An arginine juts from a loop beside a phenylalanine on the UPF0102 protein MM35RIKEN_05680, from Bacillota. This protein is our target, and the site includes that loop, a nearby helix and the loop that follows the helix.

The target sequence is: MSRSVGTWGEAQVANYLRQKKFRLVAHSYRCRFGEIDLIAMDGNTLCFVEVKTRSNLSVGLPRDYVTAAKRERIRKTALFYLSEKNLDCPVRFDVAEVYRGADGGVARITYMKNAFEVEAN

The starting design, a helical minibinder of 94 residues, is: EKEEEESKKFKELVKYLKEMKNDLKDKMDDEDKSDIERIIKKLEEKLKEYKNNEKKRKKIERQIWRYAKLFFIIMGEYLPDDELEKLLEKFKNR

Predicted starting complex, target first:
């Protein structure tokens, strides 16, 4: 069974994105190259979203964002997704950080559009 | 005109990728071989669309390069990394 903390964070970001008028396309997409937490349309741009759930204890610490190795796996996975769906739209890689409050709810979401470079546009 | 030159470039790209597939097919595992065959089929379909659909050529070019990039990613296990990047750049940056 997957980590429930990651699944909780994905659900919170999905709700956030719906409120921002993104159209959710997929979640937990996997192929042999890796996985992508959420896939959503922001207008005509297909967004591949990495979700990071952080505790309240990480507030104020330096951001430990997506490593170079993880970014490359995400890029490969996104190319595989585009191939399977035969898509020609522009793409974007975003990062969402979800901070879980002491009551188990969402204390904050930080959403970073274009968090790393796209080679496929 | 320039569209005919671009179509010839993509035709040469697809021919080159098919030759590379044939050269390496006995070294590839079954999953890689299956993905490569699917990618080549998609590239052939997009090449036909490119020739026949002037209005959508920019979008079709984007798809062709995405399929070619994926092809090179898969084939990279079977060739040196610097060789593959040089080949990809050669076709994109001429």
């Amino acid at each position: 069974m997957s980590r429930s903390v990651g699944t909780w964070g994905e659900a919170q970001v999905a709700n956030y994105l719906r409120q921002k008028k993104f159209r959710l396309v997929a979640h937990s997409y996997r192929c042999r190259f890796g996985e992508i937490d959420l896939i959503a349309m922001d207008g005509n741009t297909l967004c591949f979203v990495e979700v990071k759930t952080r505790s309240n204890l990480s507030v104020g610490l330096p951001r430990d964002y997506v490593t170079a190795a993880k970014r490359e796996r995400i890029r490969k996975t996104a190319l595989f997704y585009l191939s399977e769906k035969n898509l020609d739209c522009p793409v974007r890689f975003d990062v969402a950080e979800v901070y879980r409050g002491a009551d188990g709810g969402v204390a904050r979401i930080t959403y970073m559009k274009n968090a790393f470079e796209v080679e496929a546009n | 005109e320039k569209e005919e030159e671009e179509s010839k470039k993509f035709k040469e790209l697809v021919k080159y990728l098919k030759e590379m597939k044939n050269d390496l097919k006995d070294k590839m595992d079954d999953e890689d071989k299956s993905d490569i065959e699917r990618i080549i089929k998609k590239l052939e379909e997009k090449l036909k669309e490119y020739k026949n659909n002037e209005k959508k050529r920019k979008k079709i070019e984007r798809q062709i390069w995405r399929y070619a990039k994926l092809f090179f990613i898969i084939m990279g296990e079977y060739l040196p990394d610097d060789e593959l990047e040089k080949l990809l750049e050669k076709f994109k940056n001429r």

Every structure here is computed, and every outcome comes from comparing predicted interfaces rather than from measurement. Each mutant is made from the current lead, the best design so far, and judged against it. Residues belong to the binder unless marked as the target's.

The first mutant carries R38I on helix 2 with R62Q, L70K and I74F on helix 3, and it scores below the starting design. It removes two arginines, puts a charge in place of a leucine and adds an aromatic ring. Neither design is placed reliably on the target, so contacts cannot explain the difference.

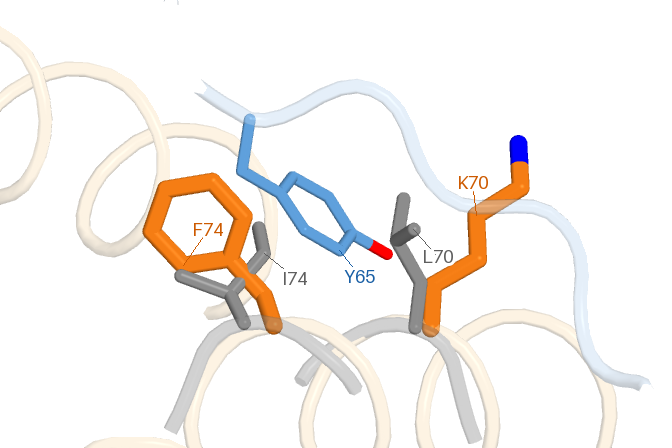
L70K and I74F are shown near target Y65, with the old binder laid onto the new pose, old side chains in gray, new ones in orange and target residues in blue. The close-ups each come from a single predicted structure, whose polar contacts are dashed; the discussion ignores those that don't recur across predictions.

With D32G, R62E and R66V, predicted affinity falls. Glycine and valine generally suit helices poorly, and helix 3 loses positive charge, but without a trustworthy pose these remain only possible causes.

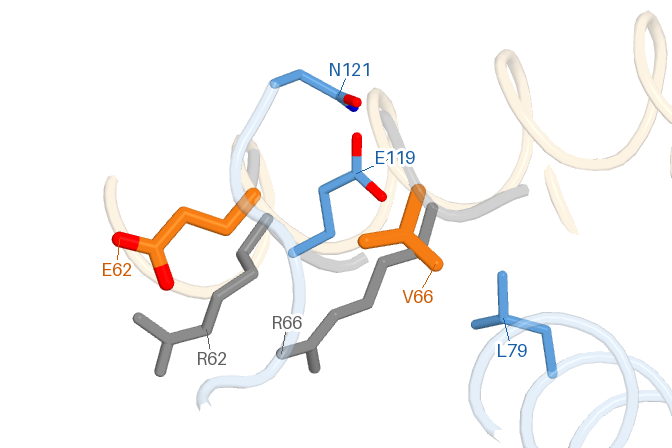
R66V and R62E appear with target L79, E119 and N121, the old binder laid onto the new pose.

D35L, R62Q and I74Y together come out behind in the prediction. Two charged side chains become neutral and an isoleucine becomes a larger aromatic, while the binder's placement stays unresolved.

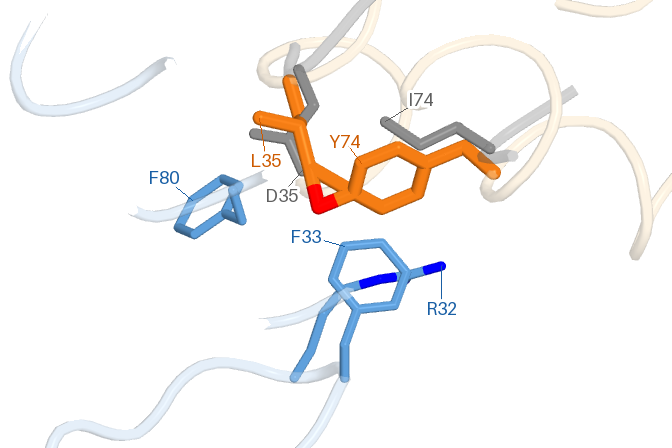
I74Y and D35L are shown with target R32, F33 and F80.

The mutant with E31F, R38E and R62E ranks worse. Two charge reversals make the binder more acidic, though there is no dependable complex in which to trace their effect.

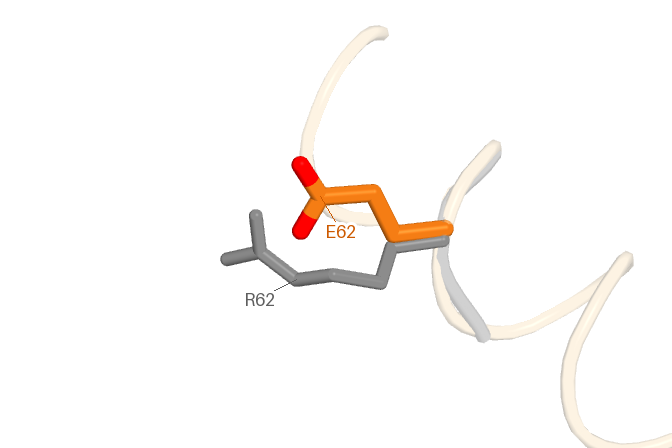
R62E is shown with the old binder laid onto the new pose and no target residue near enough to draw.

Combining D32V, R38K, K46F and R66K is predicted to impair binding. Helix 2 gains two hydrophobic side chains, and two arginines become lysines, which keep the charge but offer fewer hydrogen bonds. The docking is still too uncertain to interpret.

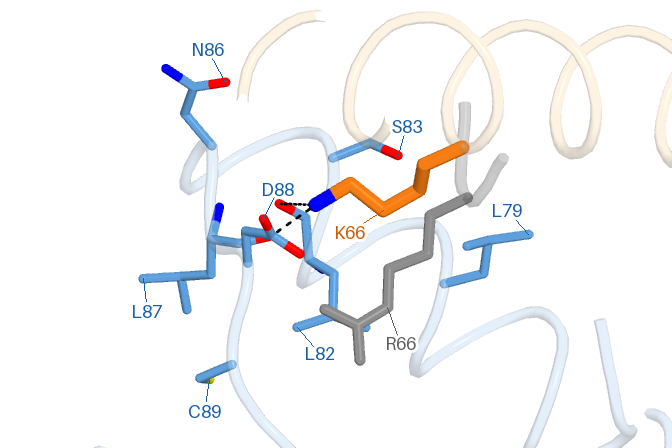
R66K appears among target L79, L82, S83 and N86 to C89.

R62M, Q63A and I74T score below the starting design, which remains the current lead. Helix 3 gives up two long polar side chains and gains a small hydroxyl at position 74, again without settling on the target.

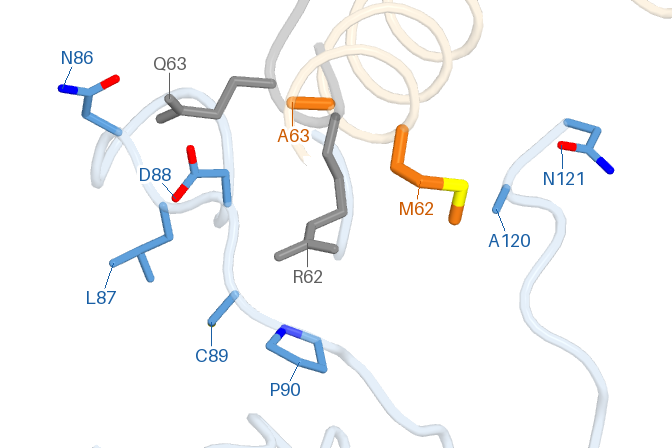
R62M and Q63A are shown beside target N86 to P90.

With Q63L, Y67Q and L70M, predicted affinity rises sharply, and this mutant becomes the current lead. The binder now has a well-defined pose, with these three positions along one face of helix 3. L63 rests against target N86, L87 and D88. Q67 hydrogen-bonds to the backbone and side chain of target S83 and to target N86. M70 nestles among target F33, L79, F80 and S83.

A flexible methionine plausibly suits that largely hydrophobic patch, while glutamine can both donate and accept hydrogen bonds at its polar rim. The edits arrive together, however, so none earns the credit alone.

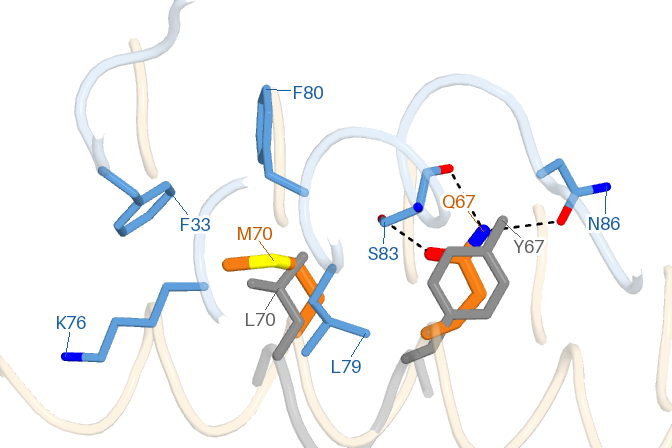
L70M and Y67Q are shown with target F33, K76, L79, F80, S83 and N86.

D35F, K59Y and I73H rank far worse than the new lead. D35 forms a salt bridge with target R32, whereas F35 only lies against target F80 and S83, and the bridge from E31 to that arginine disappears too. H73 keeps the isoleucine's contact with target K76 but loses target F33. Y59 gains a hydrogen bond to the backbone of target D88, and K42 and K46 gain salt bridges to that aspartate. These gains apparently cannot make up for the losses at the arginine's loop.

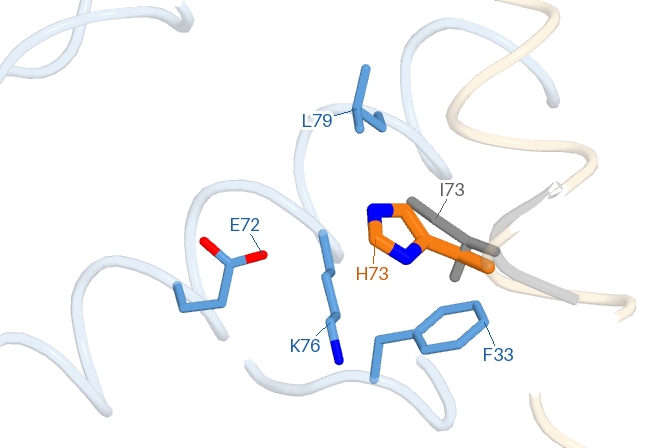
I73H appears with target F33, E72, K76 and L79.

The edits D32S, K59I and L63E come out far behind in the prediction. Serine gives up the salt bridge from D32 to target R32, while I59 still touches target D88. E63 loses the leucine's contacts with target N86 and L87 and brings a negative charge close to target D88, a likely repulsion. R66 and Q67 also lose hydrogen bonds to the target backbone.

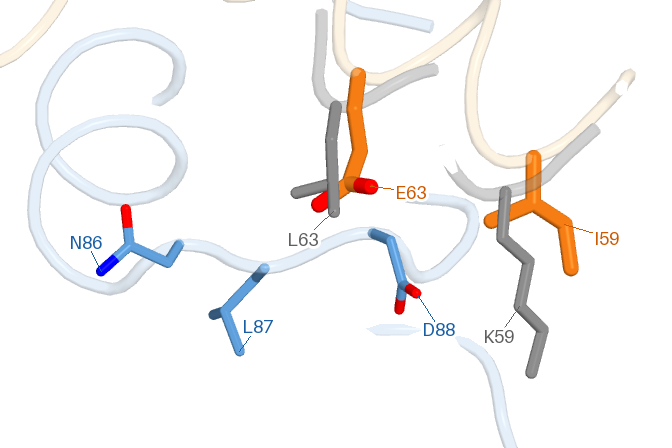
L63E and K59I are shown beside target N86, L87 and D88.

For E31I, R62F and R66K, predicted affinity falls steeply. In the current lead, E31 pairs with target R32, R62 hydrogen-bonds to the backbone of target D88, and R66 does the same with target L87 and C89. The mutant has no reliable pose, perhaps because it disturbs polar anchors at both ends of the site at once.

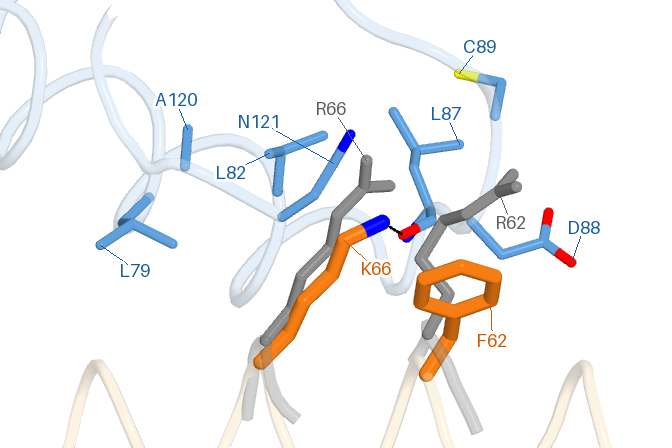
R66K and R62F appear with target L79, L82, L87, D88 and C89.

A mutant carrying E31Q, L63Q and K69F scores below the current lead. Q31 still lies against target R32 but has no charge for a salt bridge. Q63, the starting residue, trades packing against target N86 and L87 for a hydrogen bond to the backbone of target N86. F69 makes fuller contact with target L79 and E119 than the lysine does, seemingly too little to compensate.

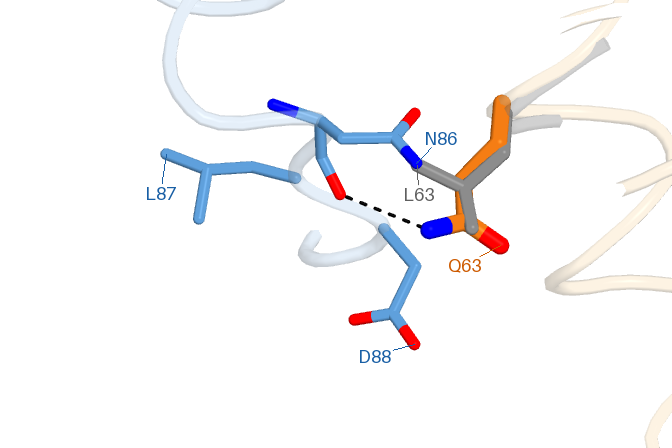
L63Q is shown with target N86, L87 and D88.

R66I, I73V and F91I are predicted to improve binding, and all three pass into the current lead. I66 gives up the arginine's hydrogen bonds to the target backbone and sits against target L82, S83 and D88. The shorter V73 touches target K76 but, in this model, not target F33. Position 91, on helix 4, has no consistent target contact before or after.

Helix 2 also changes partners: R38 exchanges its hydrogen bonds to target S83 for a salt bridge with target E84, and K42 reaches the backbone of both. The gain may reflect compact packing at position 66, these new polar contacts, or both.

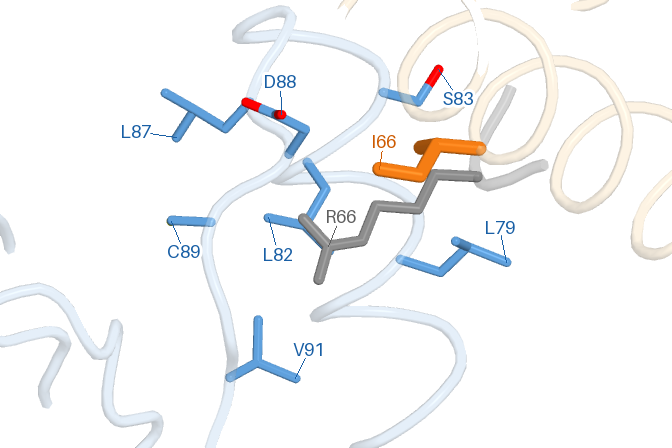
R66I appears among target L79, L82, S83, L87 and D88.

E31G, I39M and K46Q rank far worse. Positions 39 and 46 only graze the target before and after, but glycine removes the salt bridge from E31 to target R32 and may loosen helix 2. K42 also loses its bond to the backbone of target E84, and K69 its bridge to target E119.

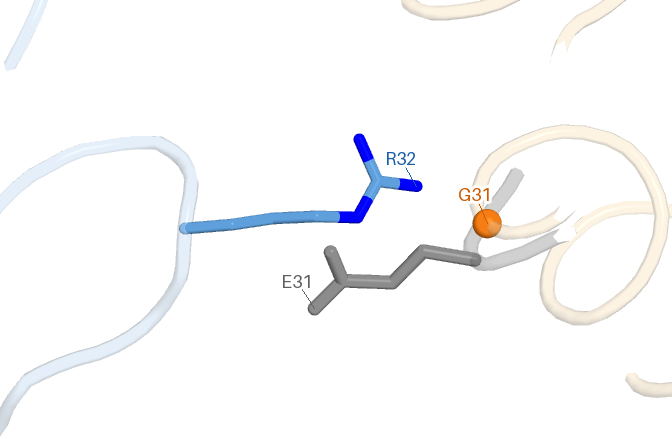
E31G is shown beside target R32.

With R62L, Q67Y and I74V, the design scores far below the current lead. The edits remove the salt bridge from R62 to target D88 and the glutamine that hydrogen-bonds to target S83, whereas I74 has only glancing contacts to lose. The mutant cannot be placed with confidence, so blaming those polar losses is an inference.

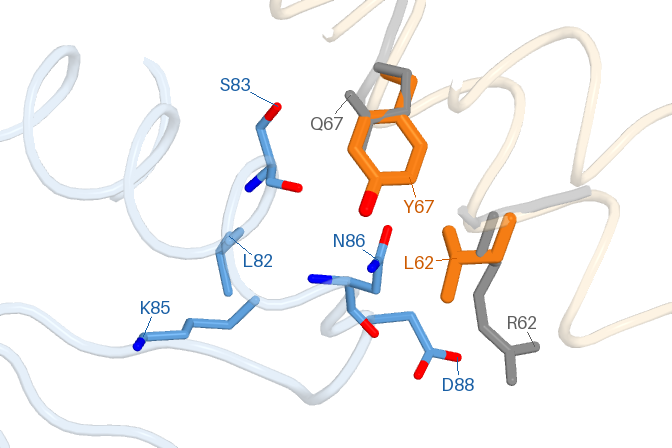
Q67Y and R62L appear with target L82, S83, K85, N86 and D88, the mutant laid onto the earlier design's pose.

D32E, R62F and L63H are predicted to impair binding severely. E32 keeps the negative charge yet loses the bridge to target R32, suggesting that side-chain length matters here. F62 touches target D88 but cannot pair with its charge. H63 hydrogen-bonds to target N86 while losing the leucine's contacts with target L87 and D88. The bridges from R38 to target E84 and from K59 to target D88 also go.

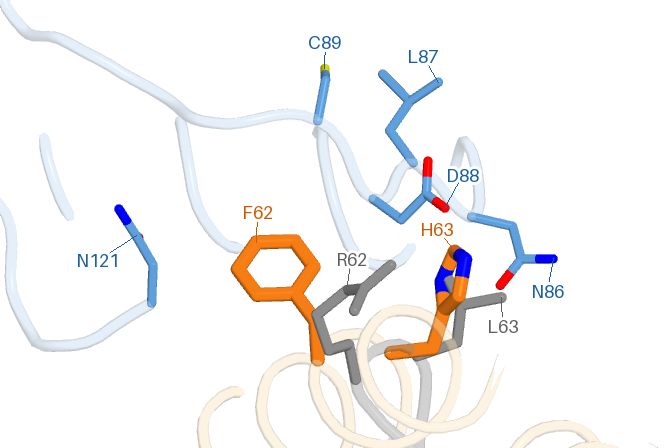
L63H and R62F are shown with target N86 to C89 and N121.

K2T, K46F, R57F and F72Y come out ahead in the prediction and are carried into the current lead. Where K46 only brushes target N86, F46 lays a broad ring against it, and K42 gains a hydrogen bond to the same asparagine. Positions 2, 57 and 72 make no lasting target contact. K46F is thus the most visible explanation, although the other edits could act through the binder's fold.

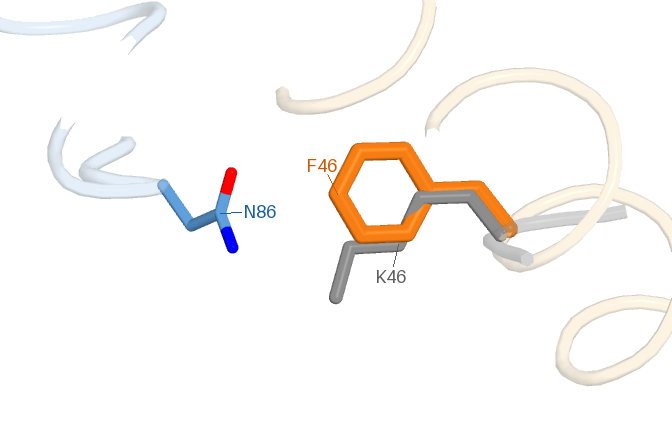
K46F appears next to target N86.

With R38E, R62A, L63M and I66D, predicted affinity falls sharply. The lead's R38 and R62 pair with target E84 and D88, and its L63 and I66 supply nonpolar packing around target D88. The mutant removes both arginines and adds two acids where they would face an acidic surface. Repulsion is plausible, but no dependable pose remains to show it.

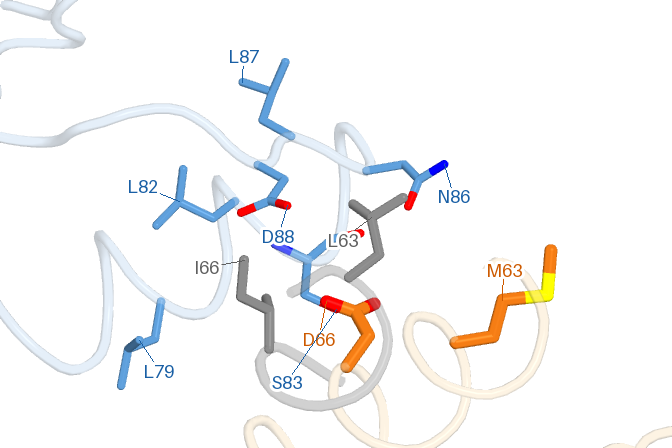
I66D and L63M are shown with target L79, L82, S83, N86, L87 and D88.

The best design overall combines Q63L, Y67Q and L70M with R66I, I73V and F91I, and then K2T, K46F, R57F and F72Y. It ranks far better than the start and has a confidently predicted interface.

Its sequence is: ETEEEESKKFKELVKYLKEMKNDLKDKMDDEDKSDIERIIKKLEEFLKEYKNNEKKFKKIERLIWIQAKMFYVIMGEYLPDDELEKLLEKIKNR

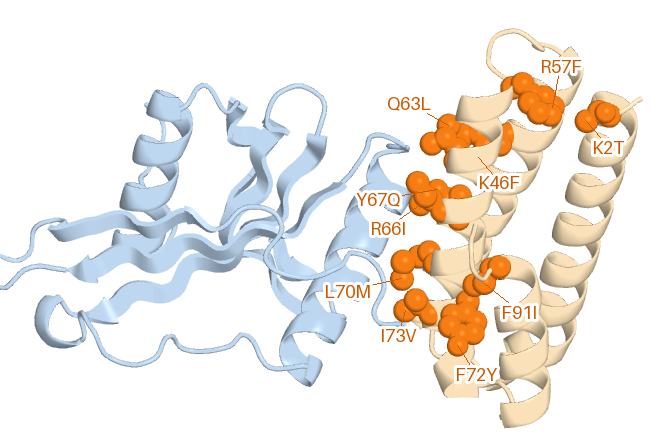
The whole final complex is shown with the target in pale blue, the binder in pale orange and the side chains that differ from the start as orange spheres.

The predictions favor a binder that lays one mostly nonpolar face of helix 3 along the site. Leucine at 63 covers target N86 to D88, isoleucine at 66 meets target L82, and methionine at 70 lies among target F33, L79 and F80. Valine at 73 reaches target K76 and, in the final model, target F33. In the middle of this face, glutamine at 67 supplies hydrogen bonds to target S83.

Around that core, the predictions favor complementary charge. Acidic E31, D32 and D35 surround target R32, while basic R38 pairs with target E84, K59 and R62 with target D88, and K69 with target E119. A hydrogen-bonding lysine at 42 and an aromatic ring at 46 engage target N86.

Since every mutant carries several edits, the warnings are patterns rather than isolated effects. The predictions disfavor altering the acids around target R32, replacing R62 or Q67, putting a polar side chain at 63, and bringing negative charge toward target E84 or D88.